The target was a DUF309 domain-containing protein from Deinococcus, possibly a single domain of it, and the binder was a nanobody (VHH) of 119 residues. All structures were modelled, and whether a mutation strengthened, weakened or maintained binding was assessed by computation rather than measured.

Target sequence: MQERLKKGILLFNARQYWEAHEAWEELWMQATGDDRKALSVLILFAAAMHKRWVHGSLTHRNFHKAQRHLNEIPCLFEGINLCSLKETVWQALSDPEVTPEIPLD

Starting design: EVQLLESGGGLVQPGGSLRLSCAASGRTISNYYMAWFRQAPGKERELVSEIEVDGTASYADSVKGRFTISRDNSKNTLYLQMNSLKPEDTAVYYCNAEDDSDPPFDDYWGQGTLVTVSS

Co-folded model of the target and the binder:
Amino acid sequence: MQERLKKGILLFNARQYWEAHEAWEELWMQATGDDRKALSVLILFAAAMHKRWVHGSLTHRNFHKAQRHLNEIPCLFEGINLCSLKETVWQALSDPEVTPEIPLD
Amino acid sequence: EVQLLESGGGLVQPGGSLRLSCAASGRTISNYYMAWFRQAPGKERELVSEIEVDGTASYADSVKGRFTISRDNSKNTLYLQMNSLKPEDTAVYYCNAEDDSDPPFDDYWGQGTLVTVSS
């Protein structure tokens, strides 16, 4: 797993959503094709969590943008199941007791 | 980049009205998500109202029916019409903008304008 990808995962799992998206943006700038869309999904999930729980937004606009990208790519990206992550992020946007986690094994 | 400047705050009695403005410069706001937030003394910043690029507006429950968000693209300005003001609406009000492009994206804030609702 690429080191910057892992850094963003650790930050995301620690609920540091703004920092997670910044780490993944560095990788996104170099990515193309499906890899770029997959990184956009991760970035947008982090942005959605940040906007919901730090800013209090209820529109979930960044989550819906992530869904559009995910519909165009496979679920599996670098060992991450983006489709399973989508479901957990969606639950977490309405339930503060749910915390999304990206497995590192 | 986008710079945001709020104005229109002041002292008003309960039941009164104010209209806040957020003048944008640097870029046109027509393609931006825009929002009003507020922060009362000793409290966390909270979302008041937001408007999508397509003009769809939404409101916090505490202000529904009393506040109206709007924007005038020809003046590059976001507005918040605040009616039936209550002491609980006392806060610094902030304008927020987000570019509606895919990542990377930037988030912009104004410096705030104070609204005090008191008899």

Numbering runs sequentially along each chain and follows no antibody scheme. In the starting design, CDR3 lay against the target's helices. Binder Pro103, Pro104 and Phe105 met a largely hydrophobic surface that included Trp18, Trp28, Ile43, Leu44 and Ala47, while Glu98, Asp100 and Asp107 formed salt bridges among target Lys51, Arg61 and Lys65. In CDR2, Glu50 and Glu52 hydrogen-bonded to Ser57 and Thr59 of a target loop. Tyr33 of CDR1 rested on target Arg61, and framework residues Phe37 and Trp109 on target His55.

Each variant introduced binder mutations into the parent sequence, meaning the best design up to that point, and was compared with it.

## Variant 1

Glutamate 52 to aspartate, serine 58 to asparagine, proline 103 to leucine and proline 104 to glycine together gave a predicted gain. In CDR3, Leu103 reached target Glu25 and Trp28, previously contacted by Pro104, and kept Ile43, while Gly104 made only glancing contacts. In CDR2, Asp52 retained the salt bridge to target Arg61, and Asn58 picked up Leu58. Replacing both prolines may have freed the loop to seat a larger hydrophobic side chain, although no mutation was isolated. All four were carried forward.

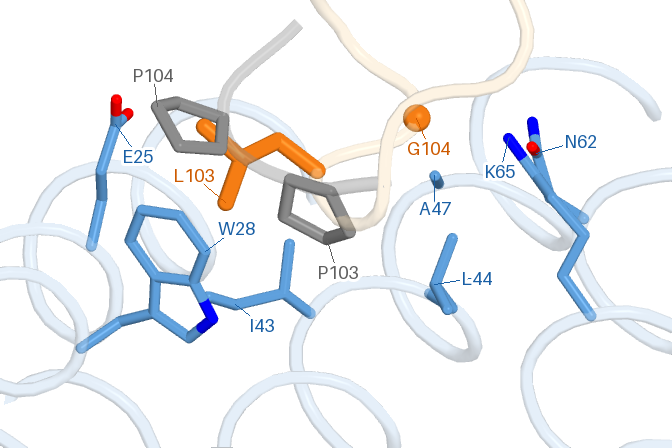
Proline 103 to leucine and proline 104 to glycine near target Glu25, Trp28 and Ile43, with old side chains gray, new ones orange and target residues blue. Each close-up shows one of several predicted models, with close polar atoms joined by dashes; the text counts only contacts that most of the models share.

## Variant 2

Aspartate 100 to glutamate, in CDR3, was computed to be unfavorable. Asp100 had paired with target Arg61 and Lys65, whereas the longer glutamate paired with Arg68 instead. Binder Tyr33 also lost contact with target Lys51. In this loop context, keeping the charge was apparently insufficient when its partners changed. The parent sequence was retained.

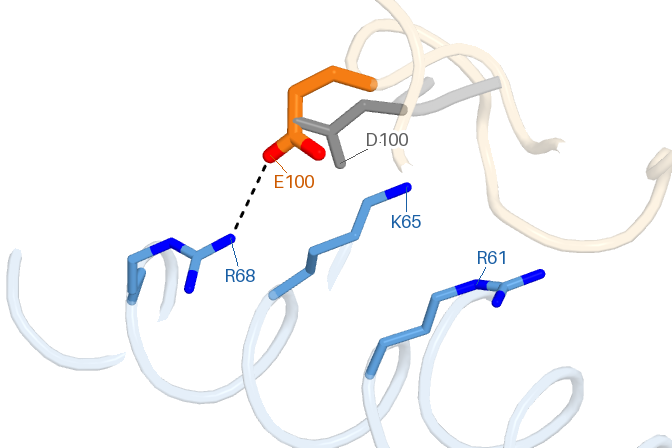
Aspartate 100 to glutamate, with target Arg61, Lys65 and Arg68.

## Variant 3

Tyrosine 33 to tryptophan, glutamate 50 to glutamine, serine 101 to glutamate and aspartate 102 to isoleucine produced a large predicted loss. The variant could not be placed reliably on the target. Tyr33 had lain against target Lys51, Thr59 and Arg61, and Glu50 had hydrogen-bonded to Ser57 and the Leu58 backbone. A bulkier ring and a neutralized carboxylate might have disturbed this region, but the CDR3 mutations could also have contributed. None was kept.

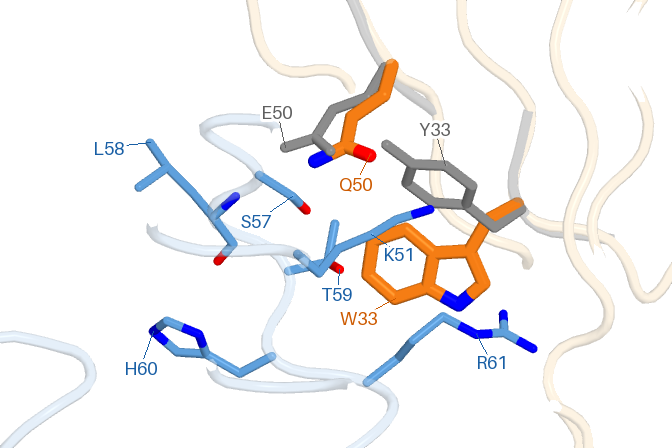
Tyrosine 33 to tryptophan and glutamate 50 to glutamine, overlaid on the parent pose near target Ser57, Thr59 and Arg61.

## Variant 4

With aspartate 102 to serine, the nanobody was predicted to bind more tightly. The hydrogen bond from this CDR3 position to target His69 gave way to a backbone hydrogen bond with Lys65. Binder Asp100 gained a similar bond, and Leu103 added contacts with target Ser40 and Leu44. A small, neutral residue may have let the loop settle against the helices. Ser102 entered the parent sequence.

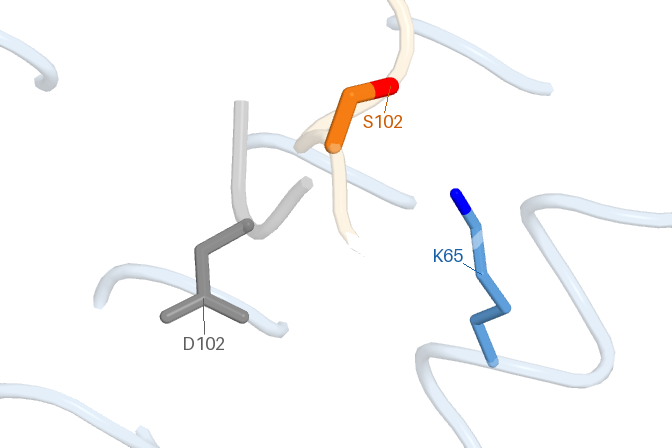
Aspartate 102 to serine beside target Lys65, with the old binder overlaid on the new pose.

## Variant 5

Valine 53 to threonine, aspartate 99 to proline, glutamate in place of aspartate 100, and serine 101 to aspartate were together predicted to stabilize the complex. Thr53 in CDR2 and Asp101 in CDR3 made no persistent target contact, and Pro99 only grazed target Lys65. Position 100 lost its salt bridge to Arg61 but kept its backbone bond to Lys65, while binder Glu98 gained a salt bridge to that lysine.

Proline may have stiffened the loop in a suitable shape. Glu100 had been unfavorable alone, so either its effect depended on context or the other mutations outweighed it. All four were adopted.

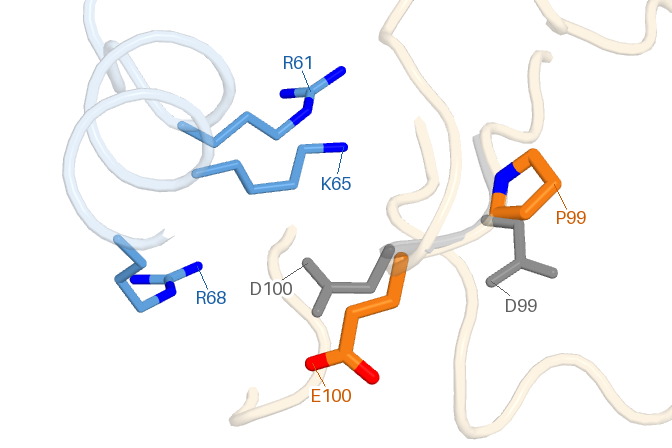
Aspartate 100 to glutamate and aspartate 99 to proline, with target Arg61, Lys65 and Arg68.

## Variant 6

Glutamate 98 to aspartate, serine 102 to aspartate, leucine 103 to valine and phenylalanine 105 to alanine were computed to be strongly unfavorable. No dependable binding mode emerged. In the parent sequence, Glu98 bridged target Lys51, Arg61 and Lys65, Leu103 covered Trp28, Ser40, Ile43 and Leu44, and Phe105 sat among Tyr17, Trp18, His21, Ile43, Ala46, Ala47 and His50. Shortening all three probably weakened both charge pairing and hydrophobic packing, and the earlier move to Ser102 was also reversed. The set was discarded.

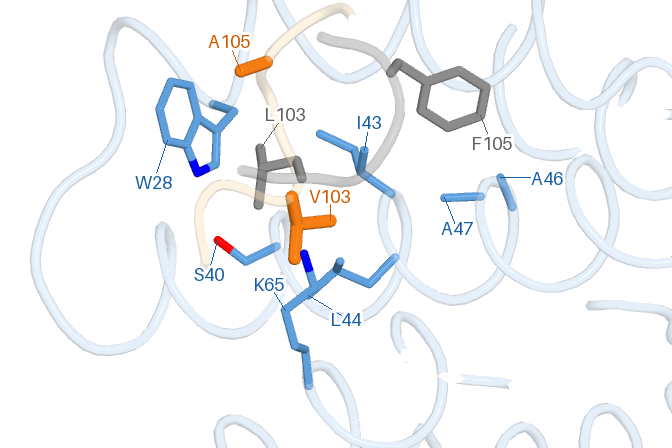
Leucine 103 to valine and phenylalanine 105 to alanine, overlaid on the parent pose near target Trp28, Ile43, Leu44 and Ala47.

## Variant 7

Leucine 103 to glycine alone gave a large predicted loss, and the model no longer settled on a credible complex. Glycine offered no side chain to cover target Trp28, Ile43 and Leu44, and placing it next to binder Gly104 probably loosened CDR3 as well. Leu103 was retained.

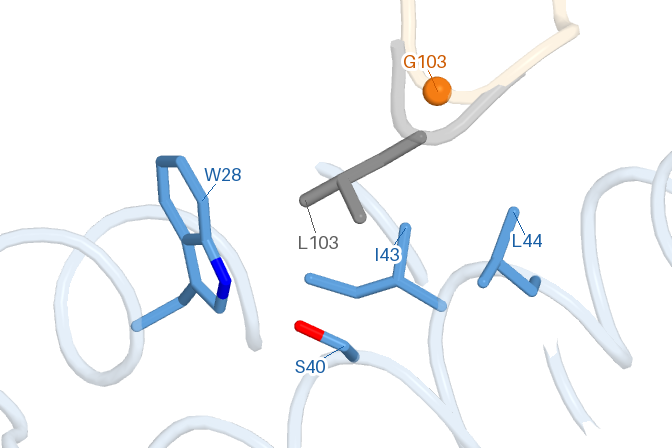
Leucine 103 to glycine, with target Trp28, Ser40, Ile43 and Leu44.

## Variant 8

A variant combining glutamate 50 to glycine, leucine 103 to lysine, glycine 104 to asparagine and aspartate 107 to phenylalanine was predicted to bind far more weakly. It adopted a different pose. Gly50 lost the contacts with the target loop, and Lys103 lay on target Trp18, away from the leucine's patch. Asn104 lacked the glycine's backbone bond to target Lys51, and Phe107 replaced a salt bridge to that lysine with packing against it, His55 and Ser57. The new contacts apparently did not compensate, and the variant was dropped.

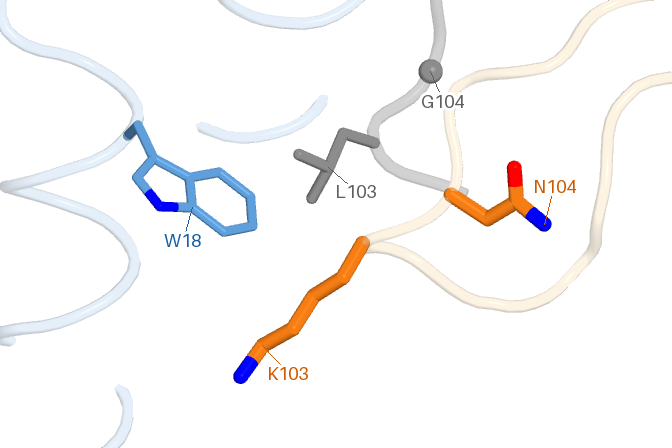
Leucine 103 to lysine and glycine 104 to asparagine, with target Trp18 and the old binder overlaid on the new pose.

## Variant 9

Aspartate 107 to glycine, in CDR3, was predicted to destabilize the complex. Its salt bridge to target Lys51 disappeared, along with the Gly104 backbone bond to the same lysine and the salt bridge from binder Glu98 to target Lys65. The aspartate may therefore have supported the loop's position as well as supplying charge, and it was kept.

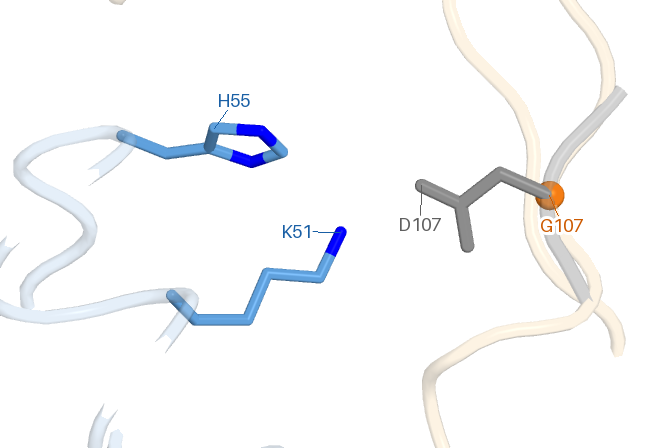
Aspartate 107 to glycine, with target Lys51 and His55.

## Variant 10

Serine 102 to threonine resulted in a predicted loss. Both residues made the same backbone hydrogen bond to target Lys65, so the contacts did not explain the difference. The branched side chain may have suited the loop conformation less well. The parent sequence kept its serine.

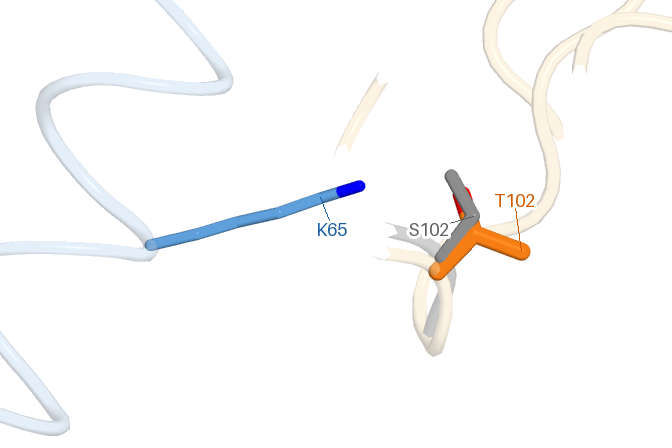
Serine 102 to threonine, with target Lys65.

## Variant 11

Alanine 57 to threonine, asparagine 58 to serine, glutamate 100 to aspartate and aspartate 107 to glutamate were computed to be highly unfavorable in combination. Position 100 kept its backbone bond to target Lys65, and position 107 its salt bridge to Lys51. In CDR2, position 57 remained without a steady contact, and position 58 lost only a marginal one with target Thr59. These small differences did not account for the size of the effect. The variant was not carried forward.

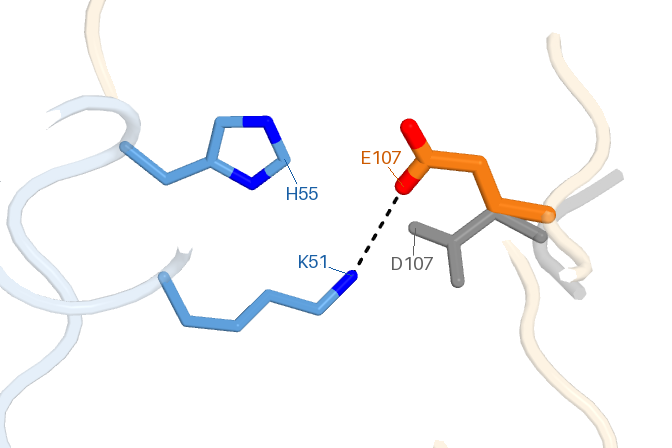
Aspartate 107 to glutamate, with target Lys51 and His55.

## Variant 12

Alanine 57 to threonine, on its own, yielded a predicted gain. Neither residue touched the target consistently, but binder Asp52 now packed against target Thr59, Asn58 against Leu58, and Glu98 against Arg61. The effect was presumably indirect, perhaps through the shape of CDR2. It also suggested that the preceding loss arose from the other mutations or from their combination. Thr57 joined the parent sequence.

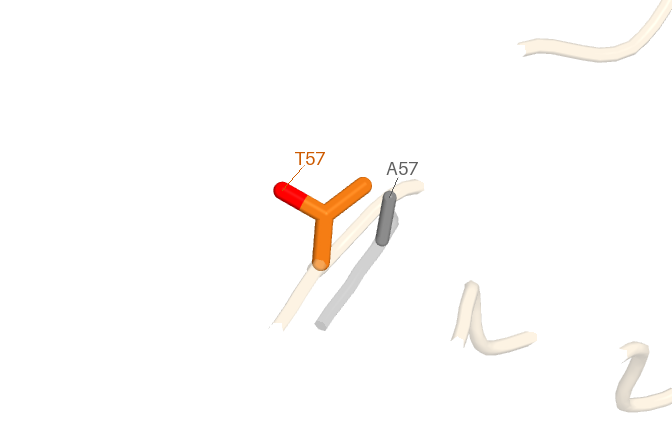
Alanine 57 to threonine, with no target residue near enough to be drawn.

## Variant 13

Glutamate 50 to lysine, serine 102 to asparagine, phenylalanine 105 to glutamate and aspartate 107 to proline were predicted to destabilize the complex severely. Its geometry was too uncertain to assign contacts. The mutations reversed a charge beside target Ser57 and Thr59, introduced a carboxylate where Phe105 had met a largely nonpolar site, and removed an acidic partner of Lys51. Any of these could have been costly, and none was adopted.

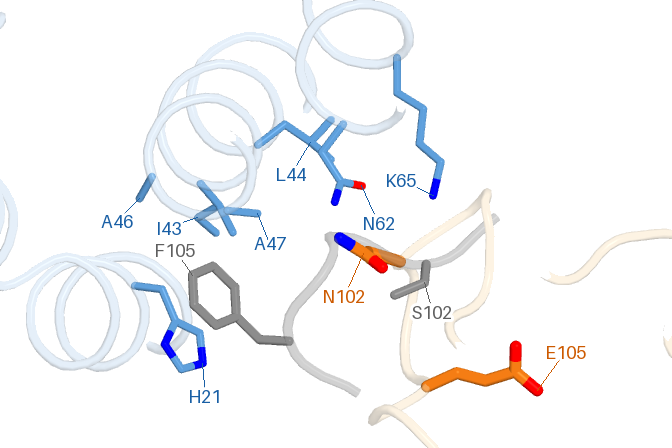
Phenylalanine 105 to glutamate and serine 102 to asparagine, overlaid on the parent pose near target His21, Ile43, Ala47 and Lys65.

## Variant 14

After phenylalanine 105 to isoleucine, the nanobody was predicted to bind much more weakly. Isoleucine kept target Trp18 and His21 but no longer reached Tyr17, Ile43, Ala46, Ala47 or His50. Farther away, binder Tyr33, Asp52 and Asn58 lost packing against the target loop. Hydrophobicity alone seemed insufficient, with the site calling for the reach and flat shape of the phenyl ring. Phe105 stayed.

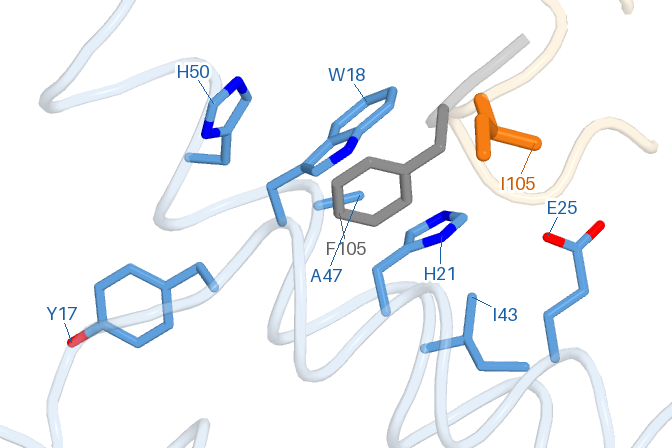
Phenylalanine 105 to isoleucine, with target Tyr17, Trp18, His21, Ile43, Ala47 and His50.

## Variant 15

Aspartate 52 to glutamine, asparagine 58 to histidine, leucine 103 to histidine and phenylalanine 105 to histidine led to a large predicted loss. No reliable pose was obtained. Polar imidazoles were probably poor substitutes for the CDR3 side chains that had covered target Trp18, Trp28 and Ile43, although the larger CDR2 residues might also have disturbed packing at Leu58 and Thr59. The parent sequence was unchanged.

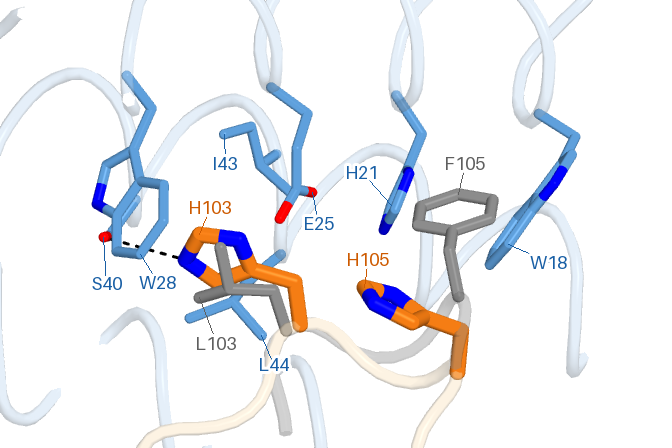
Leucine 103 to histidine and phenylalanine 105 to histidine, with target Trp18, His21, Trp28 and Ile43.

## Variant 16

The combination of glutamate 50 to phenylalanine, asparagine 58 to aspartate, leucine 103 to asparagine and phenylalanine 105 to serine was computed to be very unfavorable. The binder's placement was again unresolved. A phenyl ring could not reproduce the side-chain hydrogen bonds of Glu50 to the target loop, and small polar residues at 103 and 105 would be expected to leave the hydrophobic surface poorly covered. The individual costs could not be separated, and the set was rejected.

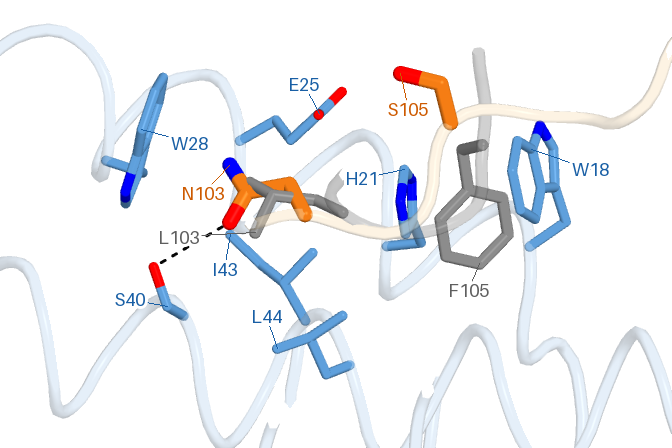
Leucine 103 to asparagine and phenylalanine 105 to serine, with target Trp18, Trp28, Ile43 and Leu44.

## Variant 17

Tyrosine 33 to methionine, in CDR1, caused a large predicted loss. Methionine still touched target Arg61 but not Thr59. Binder Glu50 also lost its packing against target Ser57 and its bond to the Leu58 backbone, and Asp52 lost Thr59. The rigid phenol ring may have braced this cluster in a way that a flexible chain could not. Tyr33 was retained.

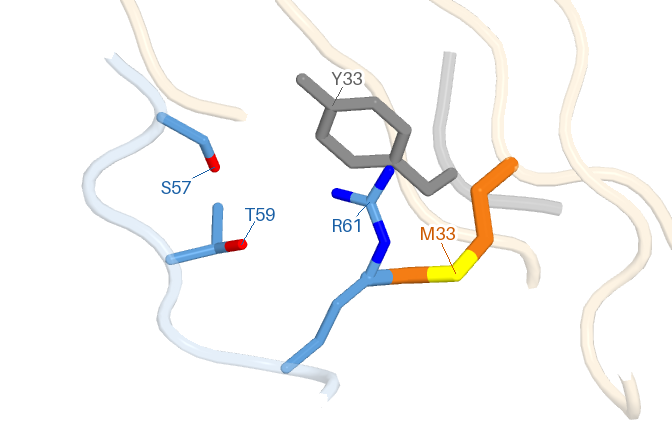
Tyrosine 33 to methionine, with target Ser57, Thr59 and Arg61.

## Variant 18

With tyrosine 33 to proline, proline 99 to glycine, glycine 104 to asparagine and phenylalanine 105 to tyrosine, the design was predicted to bind far more weakly. The model gave no trustworthy arrangement of the two chains. The ring that had rested on target Thr59 and Arg61 was gone, and backbone preferences changed at two CDR3 positions that had bonded to Lys65 and Lys51. The added hydroxyl at 105 might have fitted poorly, but it was not tested alone. None of these mutations was kept.

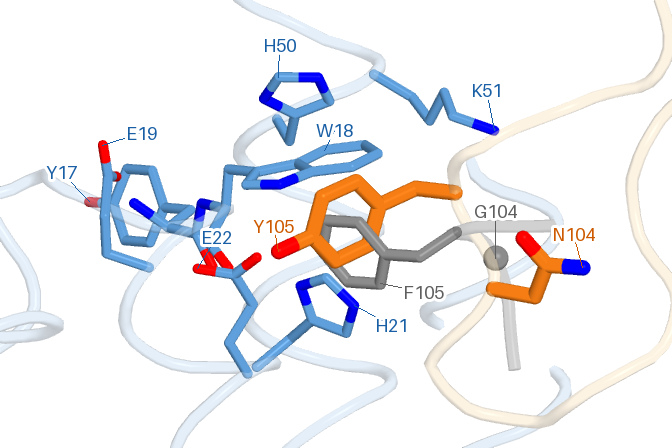
Phenylalanine 105 to tyrosine and glycine 104 to asparagine, overlaid on the parent pose near target Tyr17, Trp18, His21 and Lys51.

## Final design and target preferences

The best design was variant 12, which accumulated the mutations of variants 1, 4 and 5 together with Thr57. It was predicted to bind far more tightly than the starting design, through a confidently modelled interface.

Final sequence: EVQLLESGGGLVQPGGSLRLSCAASGRTISNYYMAWFRQAPGKERELVSEIDTDGTTNYADSVKGRFTISRDNSKNTLYLQMNSLKPEDTAVYYCNAEPEDSLGFDDYWGQGTLVTVSS

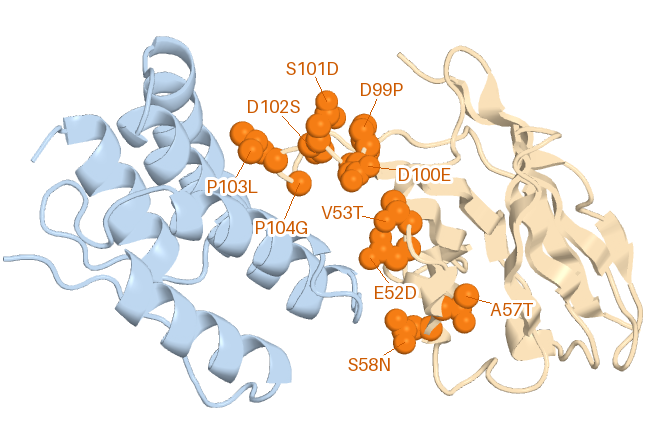
The final complex, with the target pale blue, the binder pale orange and side chains that differ from the start as orange spheres.

The predictions favored two hydrophobic anchors in CDR3: leucine at 103 against target Trp28, Ile43 and Leu44, and phenylalanine at 105 in the site lined by Tyr17, Trp18, His21, Ala47 and His50. Around them, they favored acidic residues facing the target's basic side chains, with Glu98 reaching Lys51, Arg61 and Lys65, and Asp107 pairing with Lys51. Binder Pro99, Glu100, Ser102 and Gly104 bonded to those lysines through the backbone, and serine was preferred at 102 over aspartate or threonine. At the target's Ser57–Thr59 loop, the favored arrangement combined the Tyr33 ring with hydrogen bonds from Glu50, apparently helped indirectly by Thr57. Binder Asp106 remained near the like-charged target Glu25, a possible repulsion that was not tested.

The predictions argued against removing the side chain at 103 or the acid at 107, and against aliphatic replacements for the rings at 33 and 105. Polar or charged residues at the anchors, and substitutions of Glu50 or Glu98, also accompanied large predicted losses, although only in combination with other mutations.